Our target is a transcriptional repressor from a Candidatus Aminicenantes bacterium: MKRKELVLQKIRETGFRLTPQRLAIVEYLIGNREHPSVEKIYSDLKPKYPMLSLSTVYNTVKVLKAIGEIQELTISEDRVYLEPNLQPHYHFLCLECGRIYDIWPEGEMLPTRINGHEVRQVQVYYYGVCANCQKKSKAAS

Our starting binder is a nanobody: QVQLQESGGGLVQAGGSLRLSCAASGSSGFIPLMGWYRQAPGKQREFVAISISGLIQYAGSVKGRFTISRDNAKNTVYLQMNSLEPEDTAVYYCNVWHRGERYWGQGTQVTVSA

The two are predicted to dock like this:
């Protein structure tokens, strides 16, 4: 069964009704590599679904989080970005263009314990200037 | 791990009311999705209601008669059941989803007599 169908089945098990709008949000998110915000999902889907509300997007995201199918990135102070790929990895935010890049560690990920504390999640955020923006800055000078 | 404790079941006459409660313990945080299911004798367990902060949904058979609510400070979900019918007779189960895992209570019996 494809991951999207497994996610939809899991949502149905919660009793959360999958309207066309909610289905579109799930399909937008699962497999997405662009780290969209709730606002981005809303603006991209609104033209096709004129009755779509921000609250519908938020509620669908809440369900996906609760069933363990996405996580939130708090890499920026002004909004929350969404990561549907739960394979452990890190993120880089370009301070010039605002793009978020996946960073795949080459070694082992987190231990499950640190100093007697149970580790349940780790987020690593890098901040800087991406290679593309460095090229643009060099070309402009 | 999350532990669930249901209460409030019992025997009631048709047309009567009951209020079920389910307290979640073993977690020190907000539980975003809490709900109720029921299983009548000889039938499969079926959805009754869910509560996510800002969203409530009901099964069609109970809409207008049952009201789900919650106390987030106590991680407790409630089911107010009004206008009870004999067909509402079942074991009622609390259900939560927390950090990708699903948890069930032991159930509480609701019996509605004609």
């Amino acid at each position: 069964m494809k991951r999207k169908e497994l996610v939809l089945q899991k949502i149905r098990e919660t009793g959360f009704r999958l309207t066309p709008q909610r289905l579109a949000i799930v399909e937008y998110l699962i497999g997405n590599r662009e780290h969209p915000s709730v606002e981005k999902i809303y603006s991209d889907l609104k033209p096709k679904y004129p009755m779509l509300s921000l609250s519908t997007v938020y509620n669908t995201v809440k369900v996906l989080k609760a069933i363990g199918e996405i996580q939130e990135l708090t890499i920026s102070e002004d909004r929350v970005y969404l990561e549907p790929n739960l394979q452990p990895h890190y993120h880089f935010l370009c301070l010039e263009c605002g793009r978020i890049y996946d960073i795949w560690p080459e070694g082992e990920m987190l231990p499950t314990r640190i100093n007697g504390h149970e580790v349940r999640q780790v987020q690593v955020y890098y901040y800087g200037v991406c290679a593309n923006c460095q090229k643009k800055s060099k070309a402009a000078s | 791990q999350v532990q669930l404790q249901e209460s409030g079941g019992g025997l009631v006459q048709a047309g009567g009311s009951l209020r079920l409660s389910c307290a979640a313990s073993g977690s020190s945080g907000f539980i975003p999705l809490m709900g109720w299911y029921r299983q009548a004798p000889g039938k499969q367990r079926e959805f009754v209601a869910i509560s996510i902060s800002g969203l409530i949904q009901y099964a069609g058979s109970v809409k207008g008669r049952f009201t789900i609510s919650r106390d987030n400070a106590k991680n407790t979900v409630y089911l107010q059941m009004n206008s009870l019918e004999p067909e509402d007779t079942a074991v009622y189960y609390c259900n939560v989803w927390h950090r990708g895992e699903r948890y069930w209570g032991q159930g509480t019996q609701v019996t509605v007599s004609a």

Numbering runs sequentially along each chain, with no antibody scheme. Every structure and change in binding here is computed, not measured.

The site on the target spans helical residues, including Glu13, Thr14, Arg22, Asn59, Lys62, Val63 and Ala66, and a loop carrying Gly15, Phe16 and Arg17. All three of the binder's CDR loops reach it, with help from framework residues Tyr37 and Phe47.

Round one brings Gly54→Asp, Arg99→Gly and Arg102→Asp, and here's the deal: predicted binding is far worse. In the starting binder, Gly54 has no steady partner, Arg99 sits near the target's like-charged Arg120, and Arg102 hydrogen-bonds to the target's Glu13 backbone. Aspartate cannot donate that bond, which may matter, but the variant has no reliable pose to check.

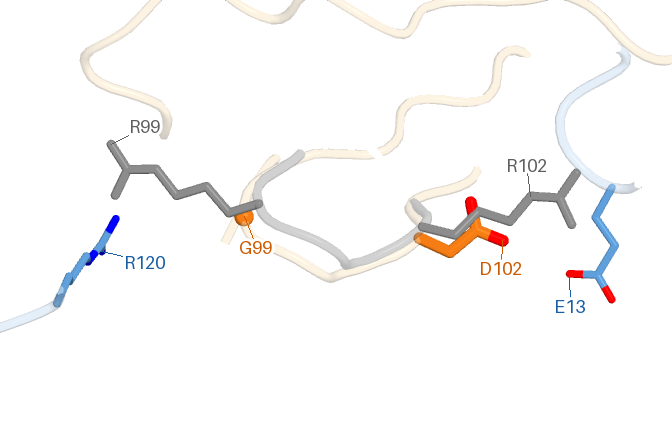
Arg102→Asp and Arg99→Gly overlaid on the earlier pose, with old side chains gray, new ones orange, and target Glu13 and Arg120 blue. Here and below, any dashes link polar atoms that lie close in one sampled model; the discussion ignores those that don't recur across predictions.

Placing Gly100→Phe and Arg102→Tyr in the current lead, still our starting design, shifts predicted binding sharply downward. Binder Gly100 bonds backbone to backbone with target Ala66, a close approach that a ring might obstruct. But Arg102 goes too, and the new contacts are uncertain.

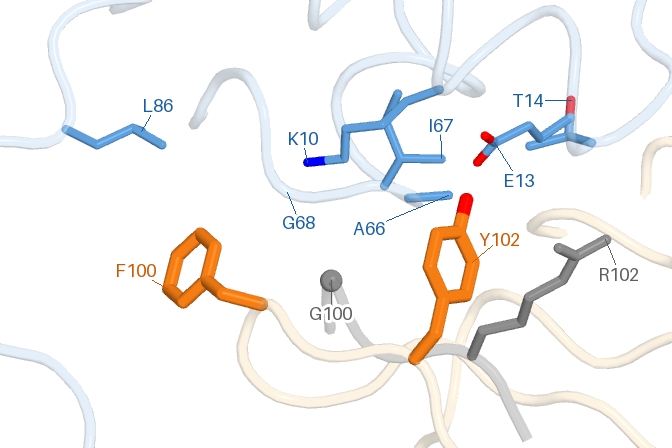
Arg102→Tyr and Gly100→Phe near target Glu13 and Ala66.

Against the current lead, Trp97→Ile with His98→Met likely loses by a wide margin. Binder Trp97 lies across target Lys10, Thr14, Ala66 and Ile67, while His98 only grazes Ala66. No dependable pose emerges, plausibly because isoleucine cannot cover what the broad indole ring does.

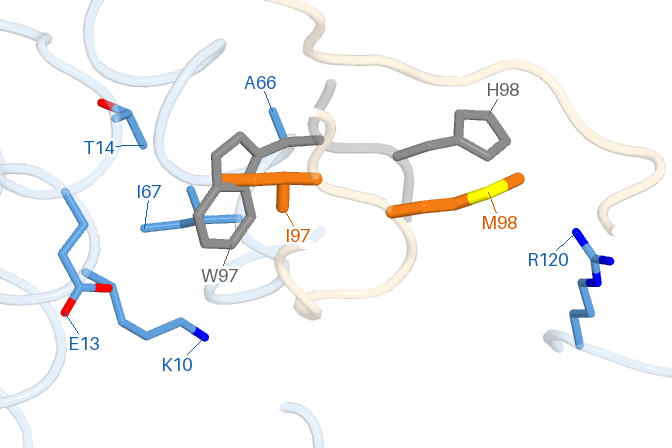
Trp97→Ile and His98→Met near target Lys10, Thr14, Ala66 and Ile67.

Now, Ile52→Val with Gly54→Thr versus the current lead: the variant is predicted to bind tighter, and both replacements carry forward. Valine keeps isoleucine's contact with target Val63, and position 54 still has no steady partner. Elsewhere, binder Leu33 now reaches Val63, and binder Ser53 gains a hydrogen bond to target Lys62. Perhaps the smaller valine lets its neighbours settle closer, though we cannot separate the two replacements.

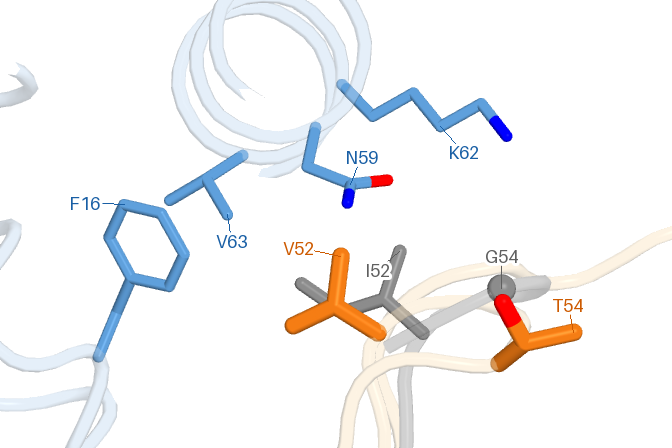
Ile52→Val and Gly54→Thr near target Asn59, Lys62 and Val63.

The predicted effect of Ile50→Glu, Val52→Ile and Gly100→Leu is a large drop in target engagement. In the current lead, these positions meet target Thr14, Val63 and Ala66, respectively. The variant cannot be placed reliably. Since the starting design tolerates Ile52, the likelier culprits are charge at 50 and bulk at 100.

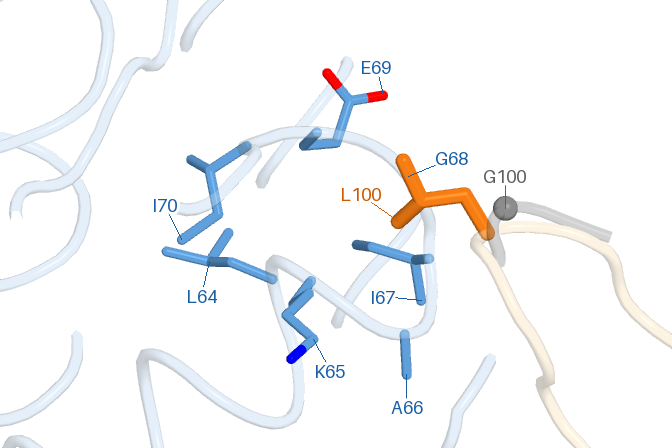
Gly100→Leu overlaid on the earlier pose, near target Ala66, Ile67 and Gly68.

Here's the deal with Val52→Arg and Leu55→Ile: the variant is modelled to bind far worse. Binder Val52 rests on target Val63, and binder Leu55 on target Phe16 and Asn59. A long, charged arginine seems ill suited to that hydrophobic spot, though we have no trustworthy pose to confirm it.

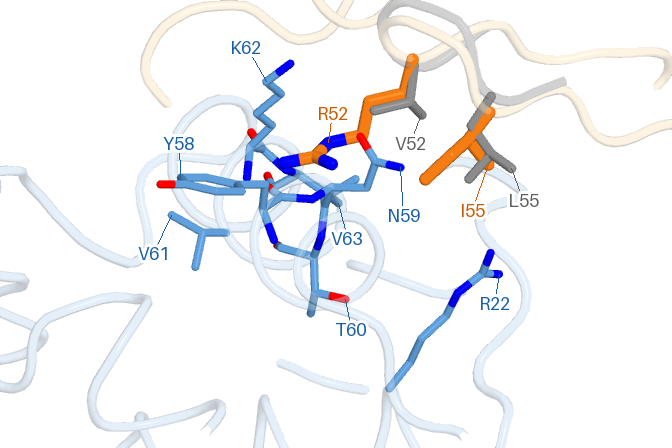
Val52→Arg and Leu55→Ile overlaid on the earlier pose, near target Arg22, Asn59 and Val63.

Putting Val52→Glu, Leu55→Ala and Gln57→Leu into the current lead moves predicted binding far down. Binder Gln57 hydrogen-bonds to the target's Arg22 and to its backbone at Gly15 and Arg17, which leucine's side chain cannot do. Glutamate also brings charge toward target Val63. Either could explain why no clear pose forms.

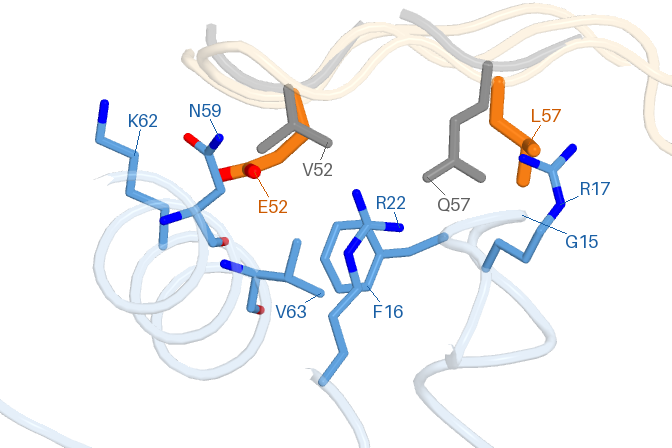
Gln57→Leu and Val52→Glu overlaid on the earlier pose, near target Arg17, Arg22 and Val63.

Against the current lead, the combination of Leu33→His, Leu55→Asn and Arg102→Tyr likely loses heavily. Binder Leu33 nestles against target Thr14, Val63 and Ala66. Making both leucines polar may weaken the packing, and Arg102's backbone bond is at risk, but the variant's contacts are unresolved.

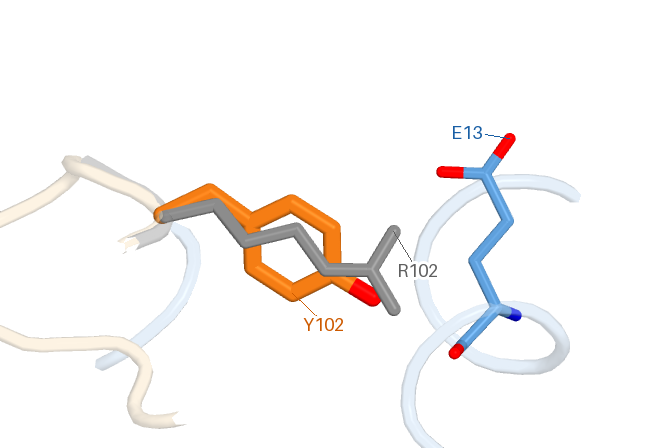
Arg102→Tyr overlaid on the earlier pose, near target Glu13.

Next, Leu33→Tyr with Arg102→Thr versus the current lead: the variant is expected to bind much more weakly. Tyrosine may crowd leucine's niche, and threonine is probably too short to reach target Glu13. Without a credible pose, both remain guesses.

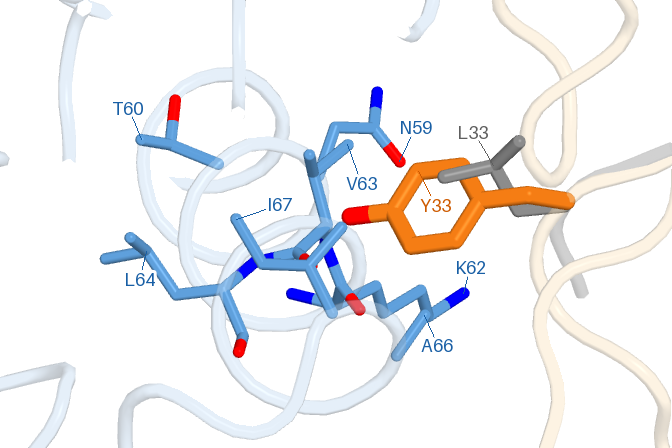
Leu33→Tyr overlaid on the earlier pose, near target Lys62, Val63 and Ala66.

With Leu55→Arg and Arg99→Lys, computed engagement is greatly reduced. Binder Arg99 only brushes target Ala66, and lysine keeps its charge. Suspicion therefore falls on position 55, where a leucine resting on target Phe16 becomes a positive charge near target Arg22, though the new arrangement is uncertain.

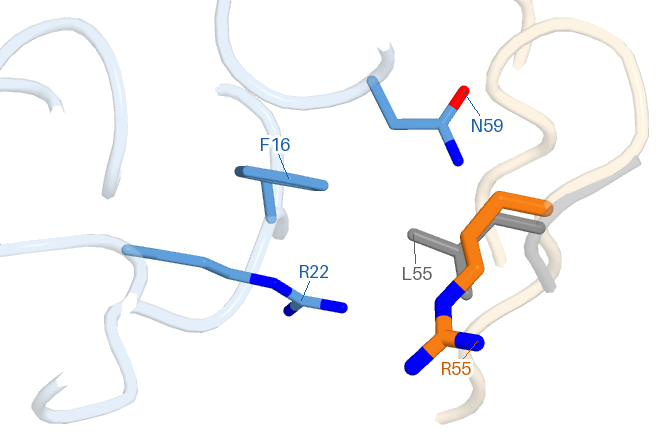
Leu55→Arg near target Phe16, Arg22 and Asn59.

Here's the story with Leu33→Phe, Gly100→Asn and Glu101→Asp: predicted binding is worse. Phenylalanine keeps target Thr14 and Ala66 but loses Val63. Asparagine gives up the backbone bond to Ala66 and merely skims target Gly68, while position 101 loses its faint touch on Ala66. Hydrogen bonds from binder Tyr37 and Ser53 to target Glu13 and Lys62 also vanish, suggesting a wider shift in fit.

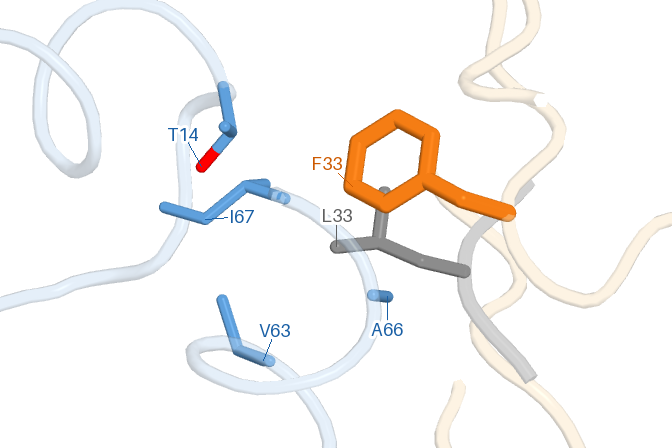
Leu33→Phe near target Thr14, Val63 and Ala66.

Ile56→Glu and Gln57→Glu, placed in the current lead, shift predicted binding favorably, and both carry forward. Binder Glu57 keeps the bond to target Arg17's backbone, drops the one to Gly15, and forms salt bridges with target Arg17 and Arg22. That pairing is the probable reason. Binder Glu56, like the isoleucine before it, has no steady contact, though its charge might help from a distance.

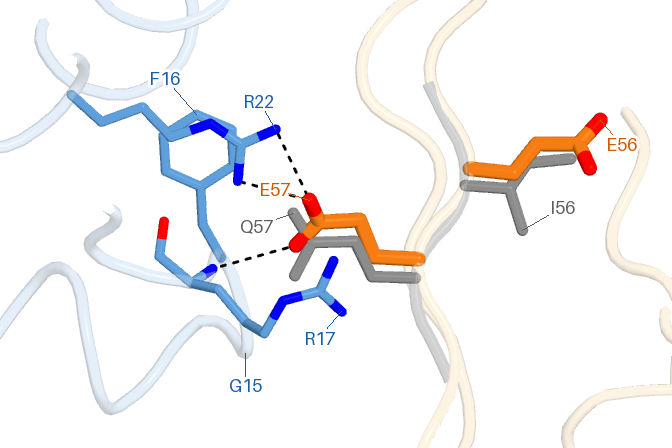
Gln57→Glu and Ile56→Glu near target Arg17 and Arg22.

Against the current lead, Val52→Ala with Ser53→Lys likely loses by a long way. Binder position 52 lets go of target Val63, and position 53 of target Lys62. Alanine is presumably too short, and the two lysines may repel. A new salt bridge from binder Arg102 to target Glu13 does not make up the difference.

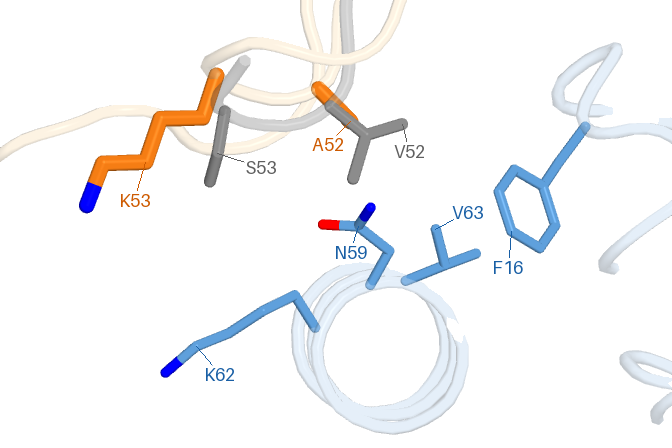
Val52→Ala and Ser53→Lys near target Lys62 and Val63.

So, Pro32→Asp, Ser53→Gly and Leu55→Ala versus the current lead: the variant is predicted to bind tighter, and all three carry forward. Where proline hardly reaches target Ala66, aspartate forms a salt bridge with target Lys62. Glycine surrenders serine's hydrogen bond to that lysine, and alanine keeps target Asn59 but leaves Phe16. Meanwhile, binder Val52 picks up Phe16 and Lys62, and binder Ile50 adds target Gly15. The new charge pair and a closer-fitting CDR2 may both contribute.

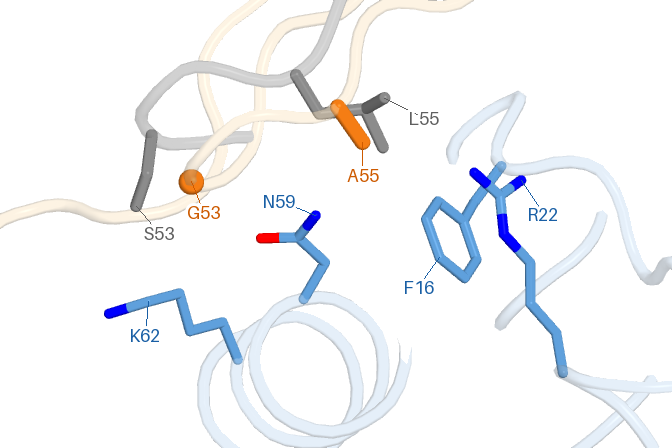
Leu55→Ala and Ser53→Gly near target Phe16, Asn59 and Lys62.

The modelled effect of Ala55→Thr and Glu57→Trp is a steep fall in engagement. Threonine turns alanine's contact with target Asn59 into a hydrogen bond. Tryptophan still leans on target Arg17 but forfeits the salt bridge to Arg22, probably the costlier change.

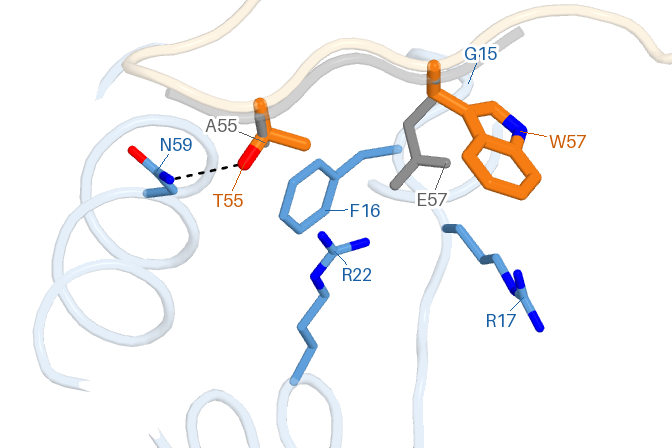
Glu57→Trp and Ala55→Thr near target Arg17, Arg22 and Asn59.

And here's the deal with Val52→Tyr and Thr54→Tyr: predicted binding is worse. Binder Tyr52 keeps target Phe16 and Val63 and adds a hydrogen bond to Arg22. But binder Thr54 hydrogen-bonds to target Asn59 in the current lead, and tyrosine there finds no steady partner. Binder Asp32 also loses its salt bridge, so the rings may displace their neighbours.

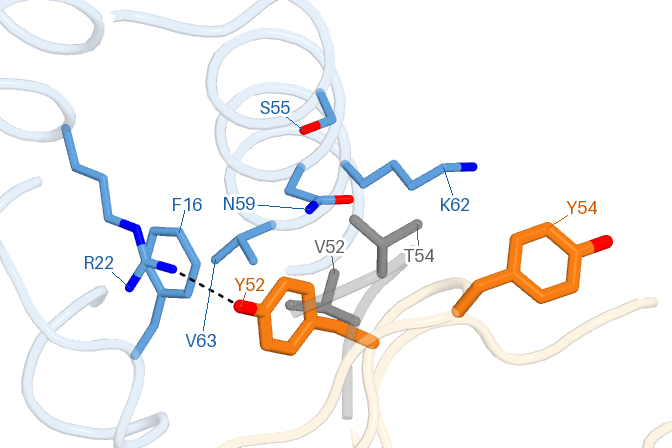
Val52→Tyr and Thr54→Tyr near target Phe16, Arg22, Asn59 and Val63.

The best design overall carries Pro32→Asp, Ile52→Val, Ser53→Gly, Gly54→Thr, Leu55→Ala, Ile56→Glu and Gln57→Glu, and is predicted to bind far better than the start: QVQLQESGGGLVQAGGSLRLSCAASGSSGFIDLMGWYRQAPGKQREFVAISVGTAEEYAGSVKGRFTISRDNAKNTVYLQMNSLEPEDTAVYYCNVWHRGERYWGQGTQVTVSA

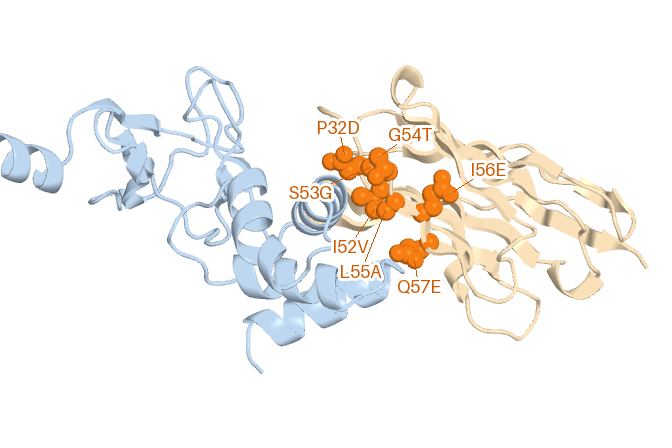
The final complex, with the target pale blue, the binder pale orange, and side chains that differ from the start as orange spheres.

So what does this target want? The predictions favor acidic side chains facing its basic ones: binder Asp32 at target Lys62, and binder Glu57 by target Arg17 and Arg22. Between them, they favor medium-sized hydrophobic residues, binder Leu33, Ile50 and Val52, over target Thr14, Phe16, Val63 and Ala66. The binder's compact Gly53, Thr54 and Ala55 suit the surface around target Asn59. In CDR3, they favor keeping Trp97 for broad packing, and Gly100 and Arg102 for bonds to the target's backbone.

The predictions disfavor variants with rings at binder position 33, charge at 50 or 52, positive charge at 53 or 55, hydrophobic residues at 57, or a side chain at 100. Because every round combines replacements, each of these preferences is an inference.